A glutamate projected from a helix of the target, a CBS domain-containing protein from Nitrospirota, between a small hydrophobic patch and loops bearing polar and charged side chains. A helical minibinder of 94 residues lay across this site. All structures and changes in binding came from computational prediction, and none was measured experimentally.

Target sequence: MPTQTMPGVPAGGLKTIGQIHPTNDLVFRKGQNALGIAVELLTSHTPGAPVVDEQNVFIGFVSEFDILRALQAQRDLSRLRAEDIMANDRIAVTESTTIEEAVKLMEEKRLLNLPVVRNGTVGYSITRHDLLRAWIGLGVDIENAGS

Starting binder sequence: SSGARVEYVDLVFSILLEHFKMHAKYDNAKKIKRLFRRTMDFMDLFAARSIKLVKDDPEAVEEIRKLLKKYKKKLKKAYKDFKKRDKEEKKKNN

Modelled complex:
């Protein structure tokens, strides 16, 4: 029996993170002010973003919960930097990681975002929103228009 | 106090301006246009909310309005400078 594909998905199906159009291209840098980071997360409606150093090396991740945790500890965000509040866990995927592997990792680690590493650097994250959109065929219609 | 709120507005706006300038060094035009718009909108919102908190102090209200104008001008200049550099870089590469 032939395998059916969902509408808007390439004939071979979505296979990897590299085939998704990401919506979270936010990246912070070592030394950035934590209050500025908080405002940007709020205004972009983004729950977190990776932090890179001066060589674009992925060094950590700042989430809204990391900021809330700092506030619970009564720390002054205006005097803190990304590296002072970030999680040092460098959980990430590559563009060759399959969508199924990414979903499993998000579930197992209870993550909202997966930073995508290419050559040791990070330029974007894949969100649950991105994965859902791609899986149901909404994020690929342009790519399926015969090119 | 009203004076403390005015000082906090000044601090927040200065941090947002510096934050924008940092991104402008590294991010592409699409990202910077998006950040500029969000930062302008946030400054308006933050000023409006701060004015409500000090509404019984007309001097503090006027100081916040002046800070808003000052930093929006600085942000617009920073964005204009980014666009000029971006246009010059595209000409050099063509």
């Amino acid at each position: 029996m032939p395998t059916q594909t969902m509408p808007g998905v390439p004939a071979g199906g979505l296979k990897t993170i590299g085939q998704i159009h990401p919506t979270n291209d936010l990246v912070f840098r070592k030394g950035q002010n934590a209050l500025g980071i908080a405002v940007e997360l709020l205004t972009s409606h983004t729950p977190g973003a990776p932090v890179v150093d001066e060589q674009n090396v992925f060094i950590g991740f700042v989430s809204e919960f990391d900021i809330l945790r700092a506030l619970q500890a009564q720390r002054d965000l205006s005097r803190l930097r990304a590296e002072d509040i970030m999680a040092n866990d460098r959980i990430a995927v590559t563009e060759s990681t399959t969508i199924e592997e990414a979903v499993k990792l998000m579930e197992e680690k209870r993550l909202l975002n997966l930073p995508v590493v290419r050559n040791g650097t990070v330029g974007y994250s894949i969100t649950r929103h991105d994965l859902l959109r791609a899986w149901i065929g909404l994020g690929v219609d342009i790519e399926n228009a015969g090119s | 106090s009203s004076g403390a709120r005015v000082e906090y507005v000044d601090l927040v706006f200065s941090i947002l301006l510096e934050h924008f300038k940092m991104h402008a060094k590294y991010d592409n035009a699409k990202k910077i246009k998006r950040l500029f718009r969000r930062t302008m909108d946030f400054m308006d919102l933050f000023a409006a909310r701060s004015i409500k908190l000090v509404k019984d102090d007309p001097e503090a209200v006027e100081e916040i309005r002046k800070l808003l104008k000052k930093y929006k001008k600085k942000l617009k200049k920073a964005y204009k400078d980014f666009k000029k550099r971006d246009k010059e870089e595209k000409k050099k590469n063509n």

The first design combined L16E and H19L in binder helix 1. L16 had rested on target V39, while H19 had hydrogen-bonded to target Q32 and E40 and contacted F28, G36 and I37. The variant showed greatly reduced predicted binding, with no reliable placement on the target. A carboxylate probably suited the valine surface poorly, and leucine could not replace the histidine's hydrogen bonds.

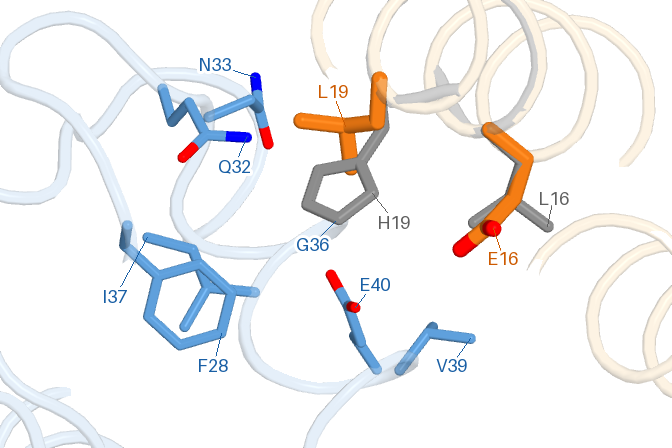
H19L and L16E overlaid on the earlier pose near target Q32, V39 and E40, with old side chains gray, new ones orange and target residues blue. In every panel, a dashed line is a polar contact in that particular model; the text counts only contacts that most of the models share.

K31V and R34P altered helix 2, where K31 had hydrogen-bonded to the backbone of target D25 and R34 had formed a salt bridge with its side chain. Due to these substitutions, the modelled interaction was undermined. V31 only grazed D25 and P34 made no lasting contact. New salt bridges from binder K30 to D25 and binder R38 to E40 evidently did not compensate, and proline may also have strained the helix.

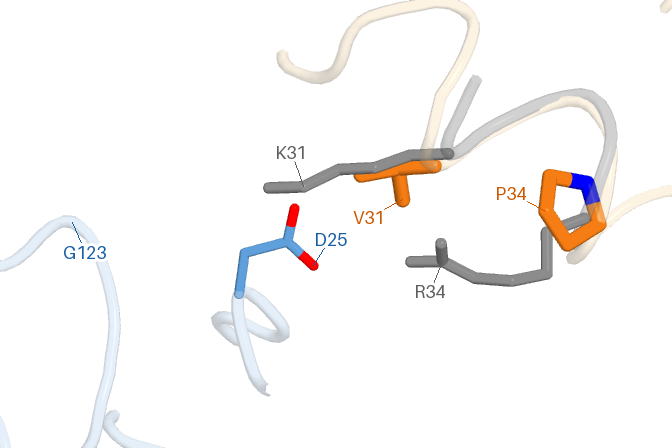
K31V and R34P with target D25 and G123.

H19N and H23S replaced histidines in helix 1 that had both hydrogen-bonded to target E40. With these substitutions, the complex was expected to be more stable. N19 kept hydrogen bonds to Q32 and E40, S23 brushed the same residues, and binder M22 gained contact with target G31. Smaller polar side chains may have let the helix seat more comfortably. Both were carried forward in the best design so far.

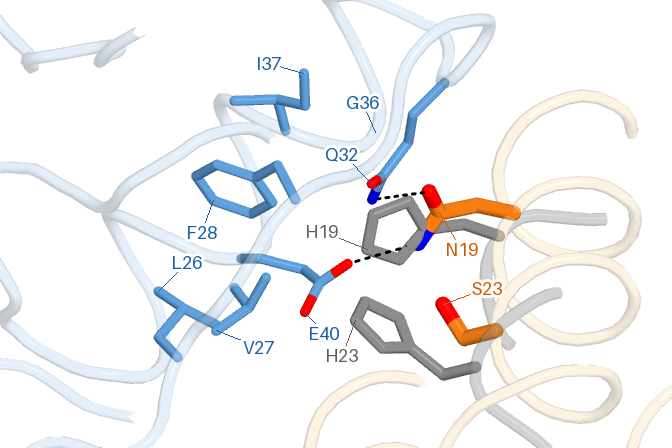
H19N and H23S with target F28, Q32, G36 and E40.

L11F and D27S changed a helix 1 residue lightly touching target S78 and a loop residue lightly touching target R29. Predicted binding was greatly reduced. F11 lay more fully against S78, whereas S27 had no persistent contact. Losing a negative charge near R29 may have mattered, but the contacts did not explain so large a decline.

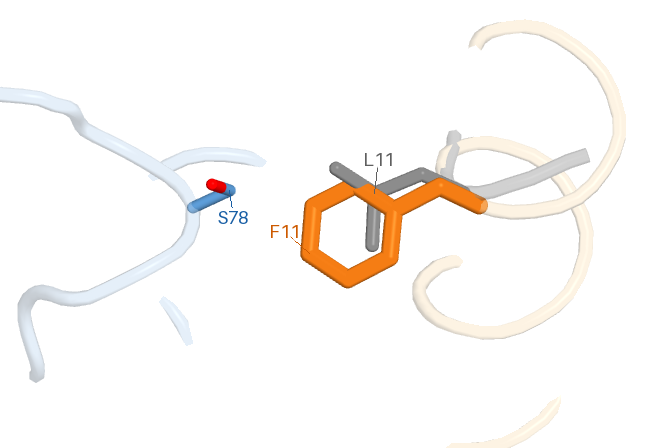
L11F with target S78.

M22E and R38V replaced the methionine lying against target G31 and Q32 and the arginine lying along target T43 and S44. The computed interaction was severely undermined, and no dependable binding geometry emerged. Glutamate may have been too polar for the methionine's place, or valine too short to span the arginine's.

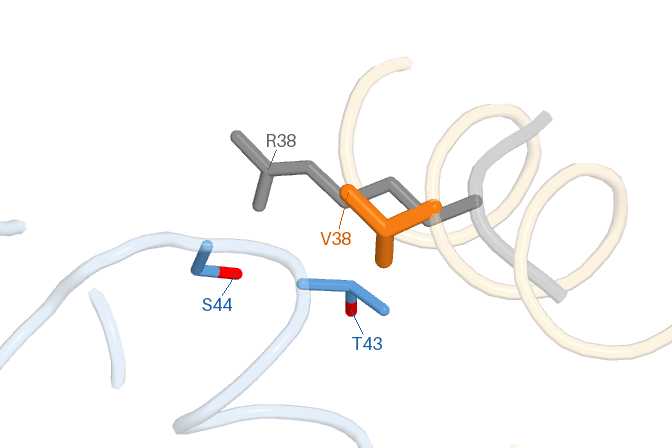
R38V with target T43 and S44.

N19Y and K31L changed the hydrogen-bonding partners of target Q32 and E40 and of the D25 backbone, respectively. The complex was expected to be far less stable, and the binder's position became uncertain. Tyrosine was probably too bulky beside target G36, and leucine lacked the lysine's hydrogen-bond donor.

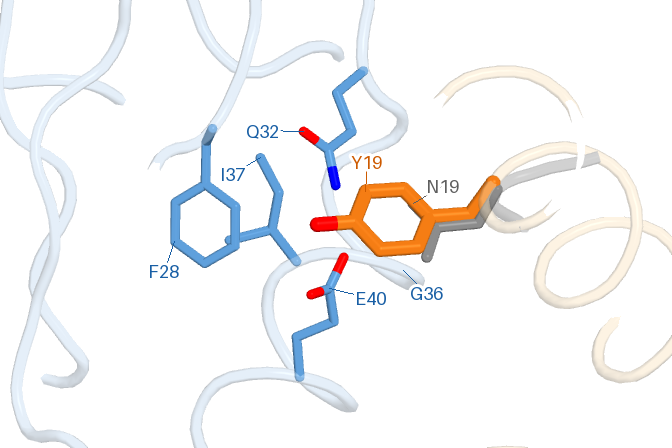
N19Y overlaid on the earlier pose near target Q32, G36 and E40.

R34K and F42Y were conservative substitutions in helix 2, where R34 had paired with target D25 and F42 had covered target V39 and T43. The variant showed reduced predicted binding. K34 kept the salt bridge and Y42 the same neighbours, so the contacts offered no explanation. The added hydroxyl or the loss of arginine's broad charged group could have been responsible.

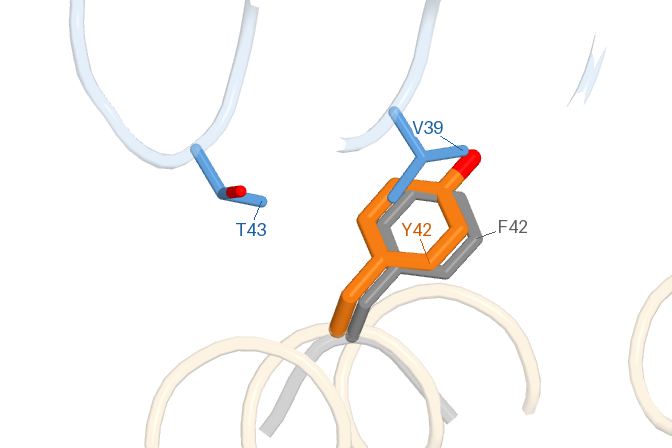
F42Y with target V39 and T43.

L11Q and F42M replaced the leucine at the edge of target S78 and the ring over V39 and T43. Due to this pair, the modelled interaction was greatly weakened, with no trustworthy arrangement of the complex. Flexible methionine may have covered the patch less well than a flat ring, although Q11 could also have contributed.

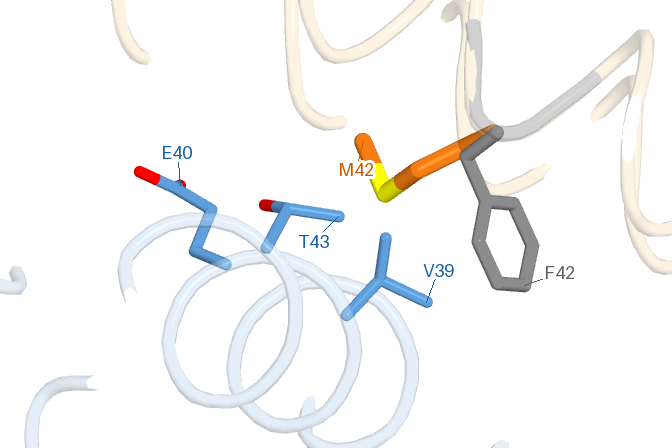
F42M overlaid on the earlier pose near target V39, E40 and T43.

K31Y and R34H changed the basic residues holding target D25. With them, the complex was predicted to be much less stable. Y31 instead contacted target L26 and hydrogen-bonded to E40, while H34 had no consistent partner. The new contacts apparently could not replace the positive charges around D25.

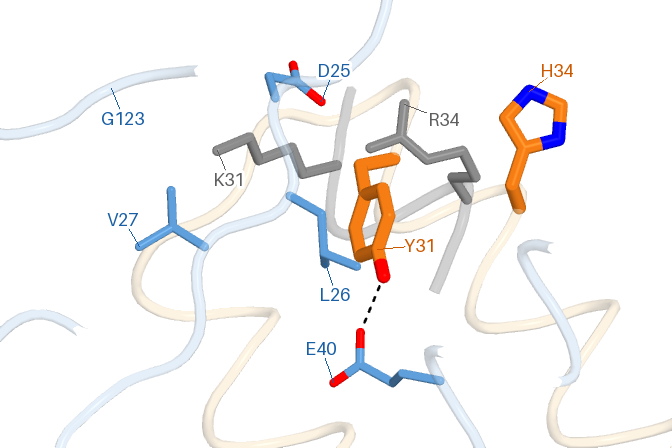
K31Y and R34H with target D25, L26 and E40.

M22I changed the residue against target G31 and Q32, and T39I a helix 2 residue with no regular target contact. The variant showed improved predicted binding. I22 lay against R29 and Q32, while binder I39 remained out of contact. N19 gave up G36, E40 and its earlier bond to Q32, instead hydrogen-bonding through its backbone to Q32 and to the backbone of target N33. Binder S23 now hydrogen-bonded to Q32, and D27 formed a salt bridge with R29. Branched isoleucine may have settled helix 1 against this loop, although an indirect effect of I39 was not excluded. Both substitutions were carried into the best design so far.

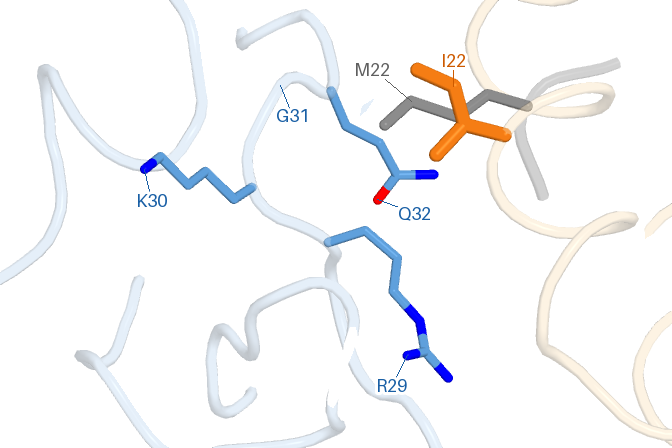
M22I with target R29, G31 and Q32.

D27E and F42I altered the salt-bridge partner of target R29 and the ring over V39 and T43. The predicted interaction was strongly undermined. E27 kept the salt bridge, but I42 reached only T43, and binder R38 lost that threonine. Although binder I39 gained contact with E40, uncovering target V39 was the likelier cause of the decline.

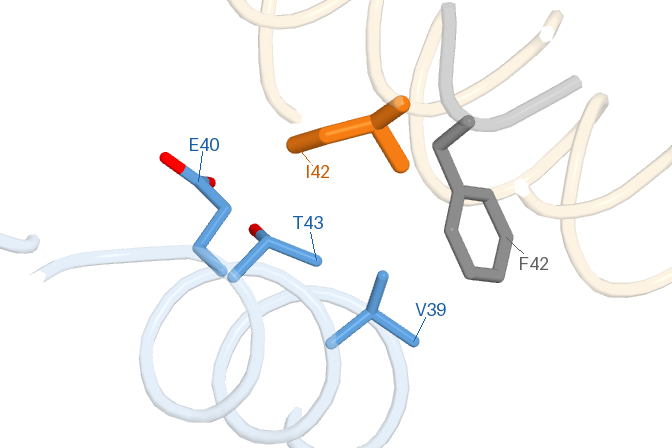
F42I with target V39, E40 and T43.

L11I and L16E replaced the leucines against target S78 and V39, respectively. The resulting complex was expected to be far less stable and could not be modelled with confidence. This echoed the earlier design containing L16E, suggesting that charge was unwelcome against V39, though the substitution was never tested alone.

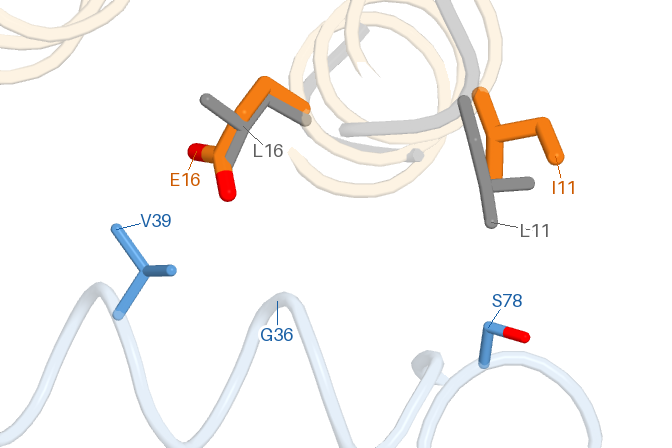
L16E and L11I with target G36, V39 and S78.

I15T and N19F changed an isoleucine nestled among target N33, L35 and S78 and the asparagine bonded to Q32 and N33. Computed binding was greatly reduced, and the binder found no well-defined position. Threonine offered less nonpolar surface, and phenylalanine, like leucine and tyrosine before it, probably suited the close, polar setting of position 19 poorly.

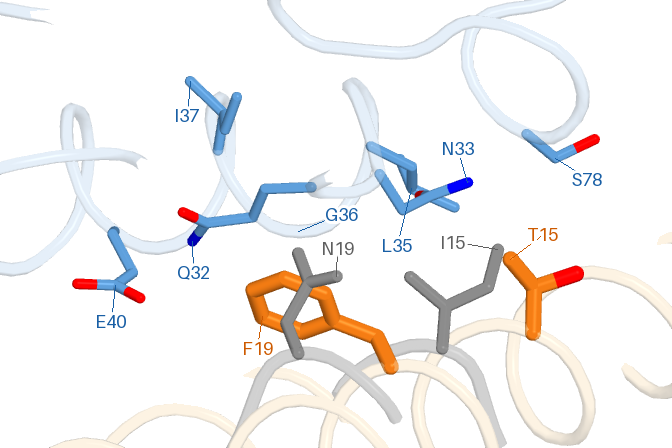
N19F and I15T with target Q32, N33, L35 and S78.

D57S, in a loop, and E59K, in helix 3, changed binder residues with no sustained target contact. The modelled interaction was essentially undisturbed. Neither new side chain engaged the target, which probably explained why the shift in charge mattered little. The pair was not retained.

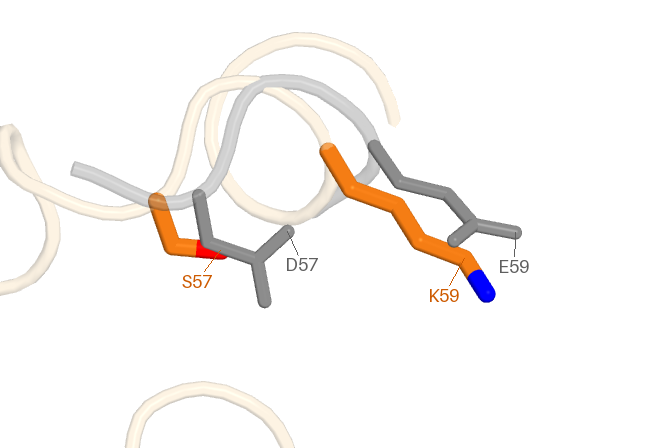
D57S and E59K, with no target residue close enough to be drawn.

L11K and V12L replaced helix 1 residues resting on target S78 and skimming target L35, respectively. The complex was expected to be about as stable as before. K11 only grazed S78, while L12 and binder Y8 made contact with L35. The gain may have offset the loss, and neither substitution was kept.

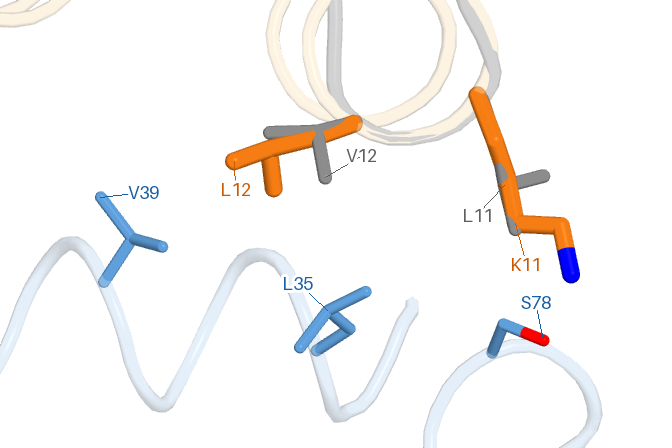
V12L and L11K with target L35, V39 and S78.

V12I and I22L altered the valine skimming target L35 and the isoleucine against R29 and Q32. The variant showed reduced predicted binding. I12 still scarcely reached L35, L22 added G31 to its neighbours, and binder K31 gained a hydrogen bond to the backbone of target G123. These contacts did not explain the decline, though isoleucine's shape may have fitted position 22 better.

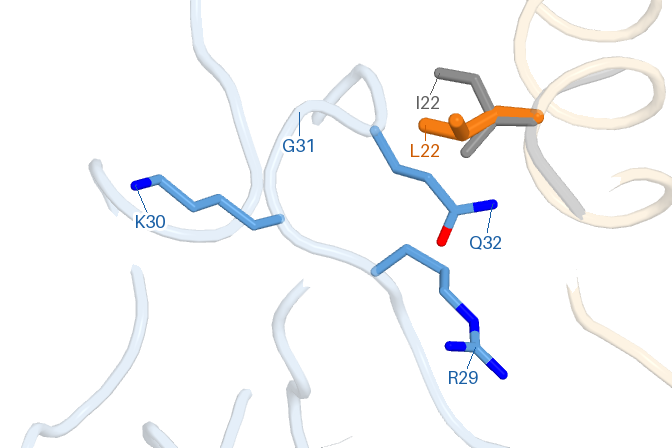
I22L with target R29, G31 and Q32.

The best design overall carried H19N, M22I, H23S and T39I. It was predicted to bind better than the starting design, with a confidently modelled interface.

Final binder sequence: SSGARVEYVDLVFSILLENFKISAKYDNAKKIKRLFRRIMDFMDLFAARSIKLVKDDPEAVEEIRKLLKKYKKKLKKAYKDFKKRDKEEKKKNN

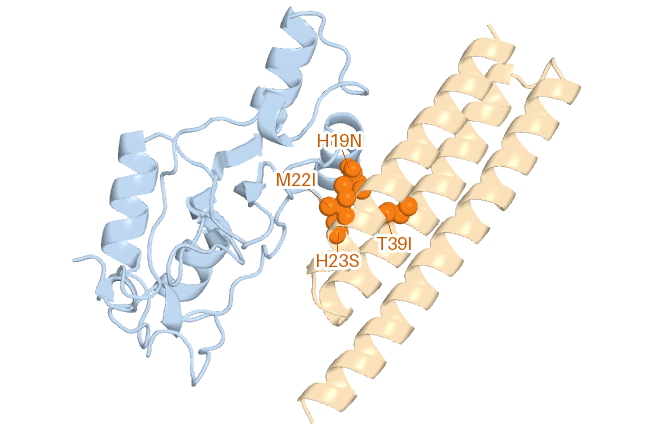
The final complex, with the target pale blue, the binder pale orange and side chains differing from the start as orange spheres.

Because every design changed two residues together, preferences at single positions remained inferences. Along the target loop from R29 to N33, the predictions favored small polar side chains at binder positions 19 and 23, isoleucine at 22, and an acidic residue at 27 opposite R29. They favored lysine at 31 and arginine at 34 around target D25, and the long R38 along T43 and S44. The target helix appeared to want nonpolar cover, with binder I15 against L35, L16 against V39, and the ring of F42 over V39 and T43.

The predictions disfavored designs with leucine or large aromatics at binder position 19, glutamate at 16 or 22, uncharged replacements at 31 and 34, or any tested substitute for F42. Leucine remained the safest choice at 11, where lysine was tolerated alongside V12L. Additional contacts alone did not ensure better predicted binding.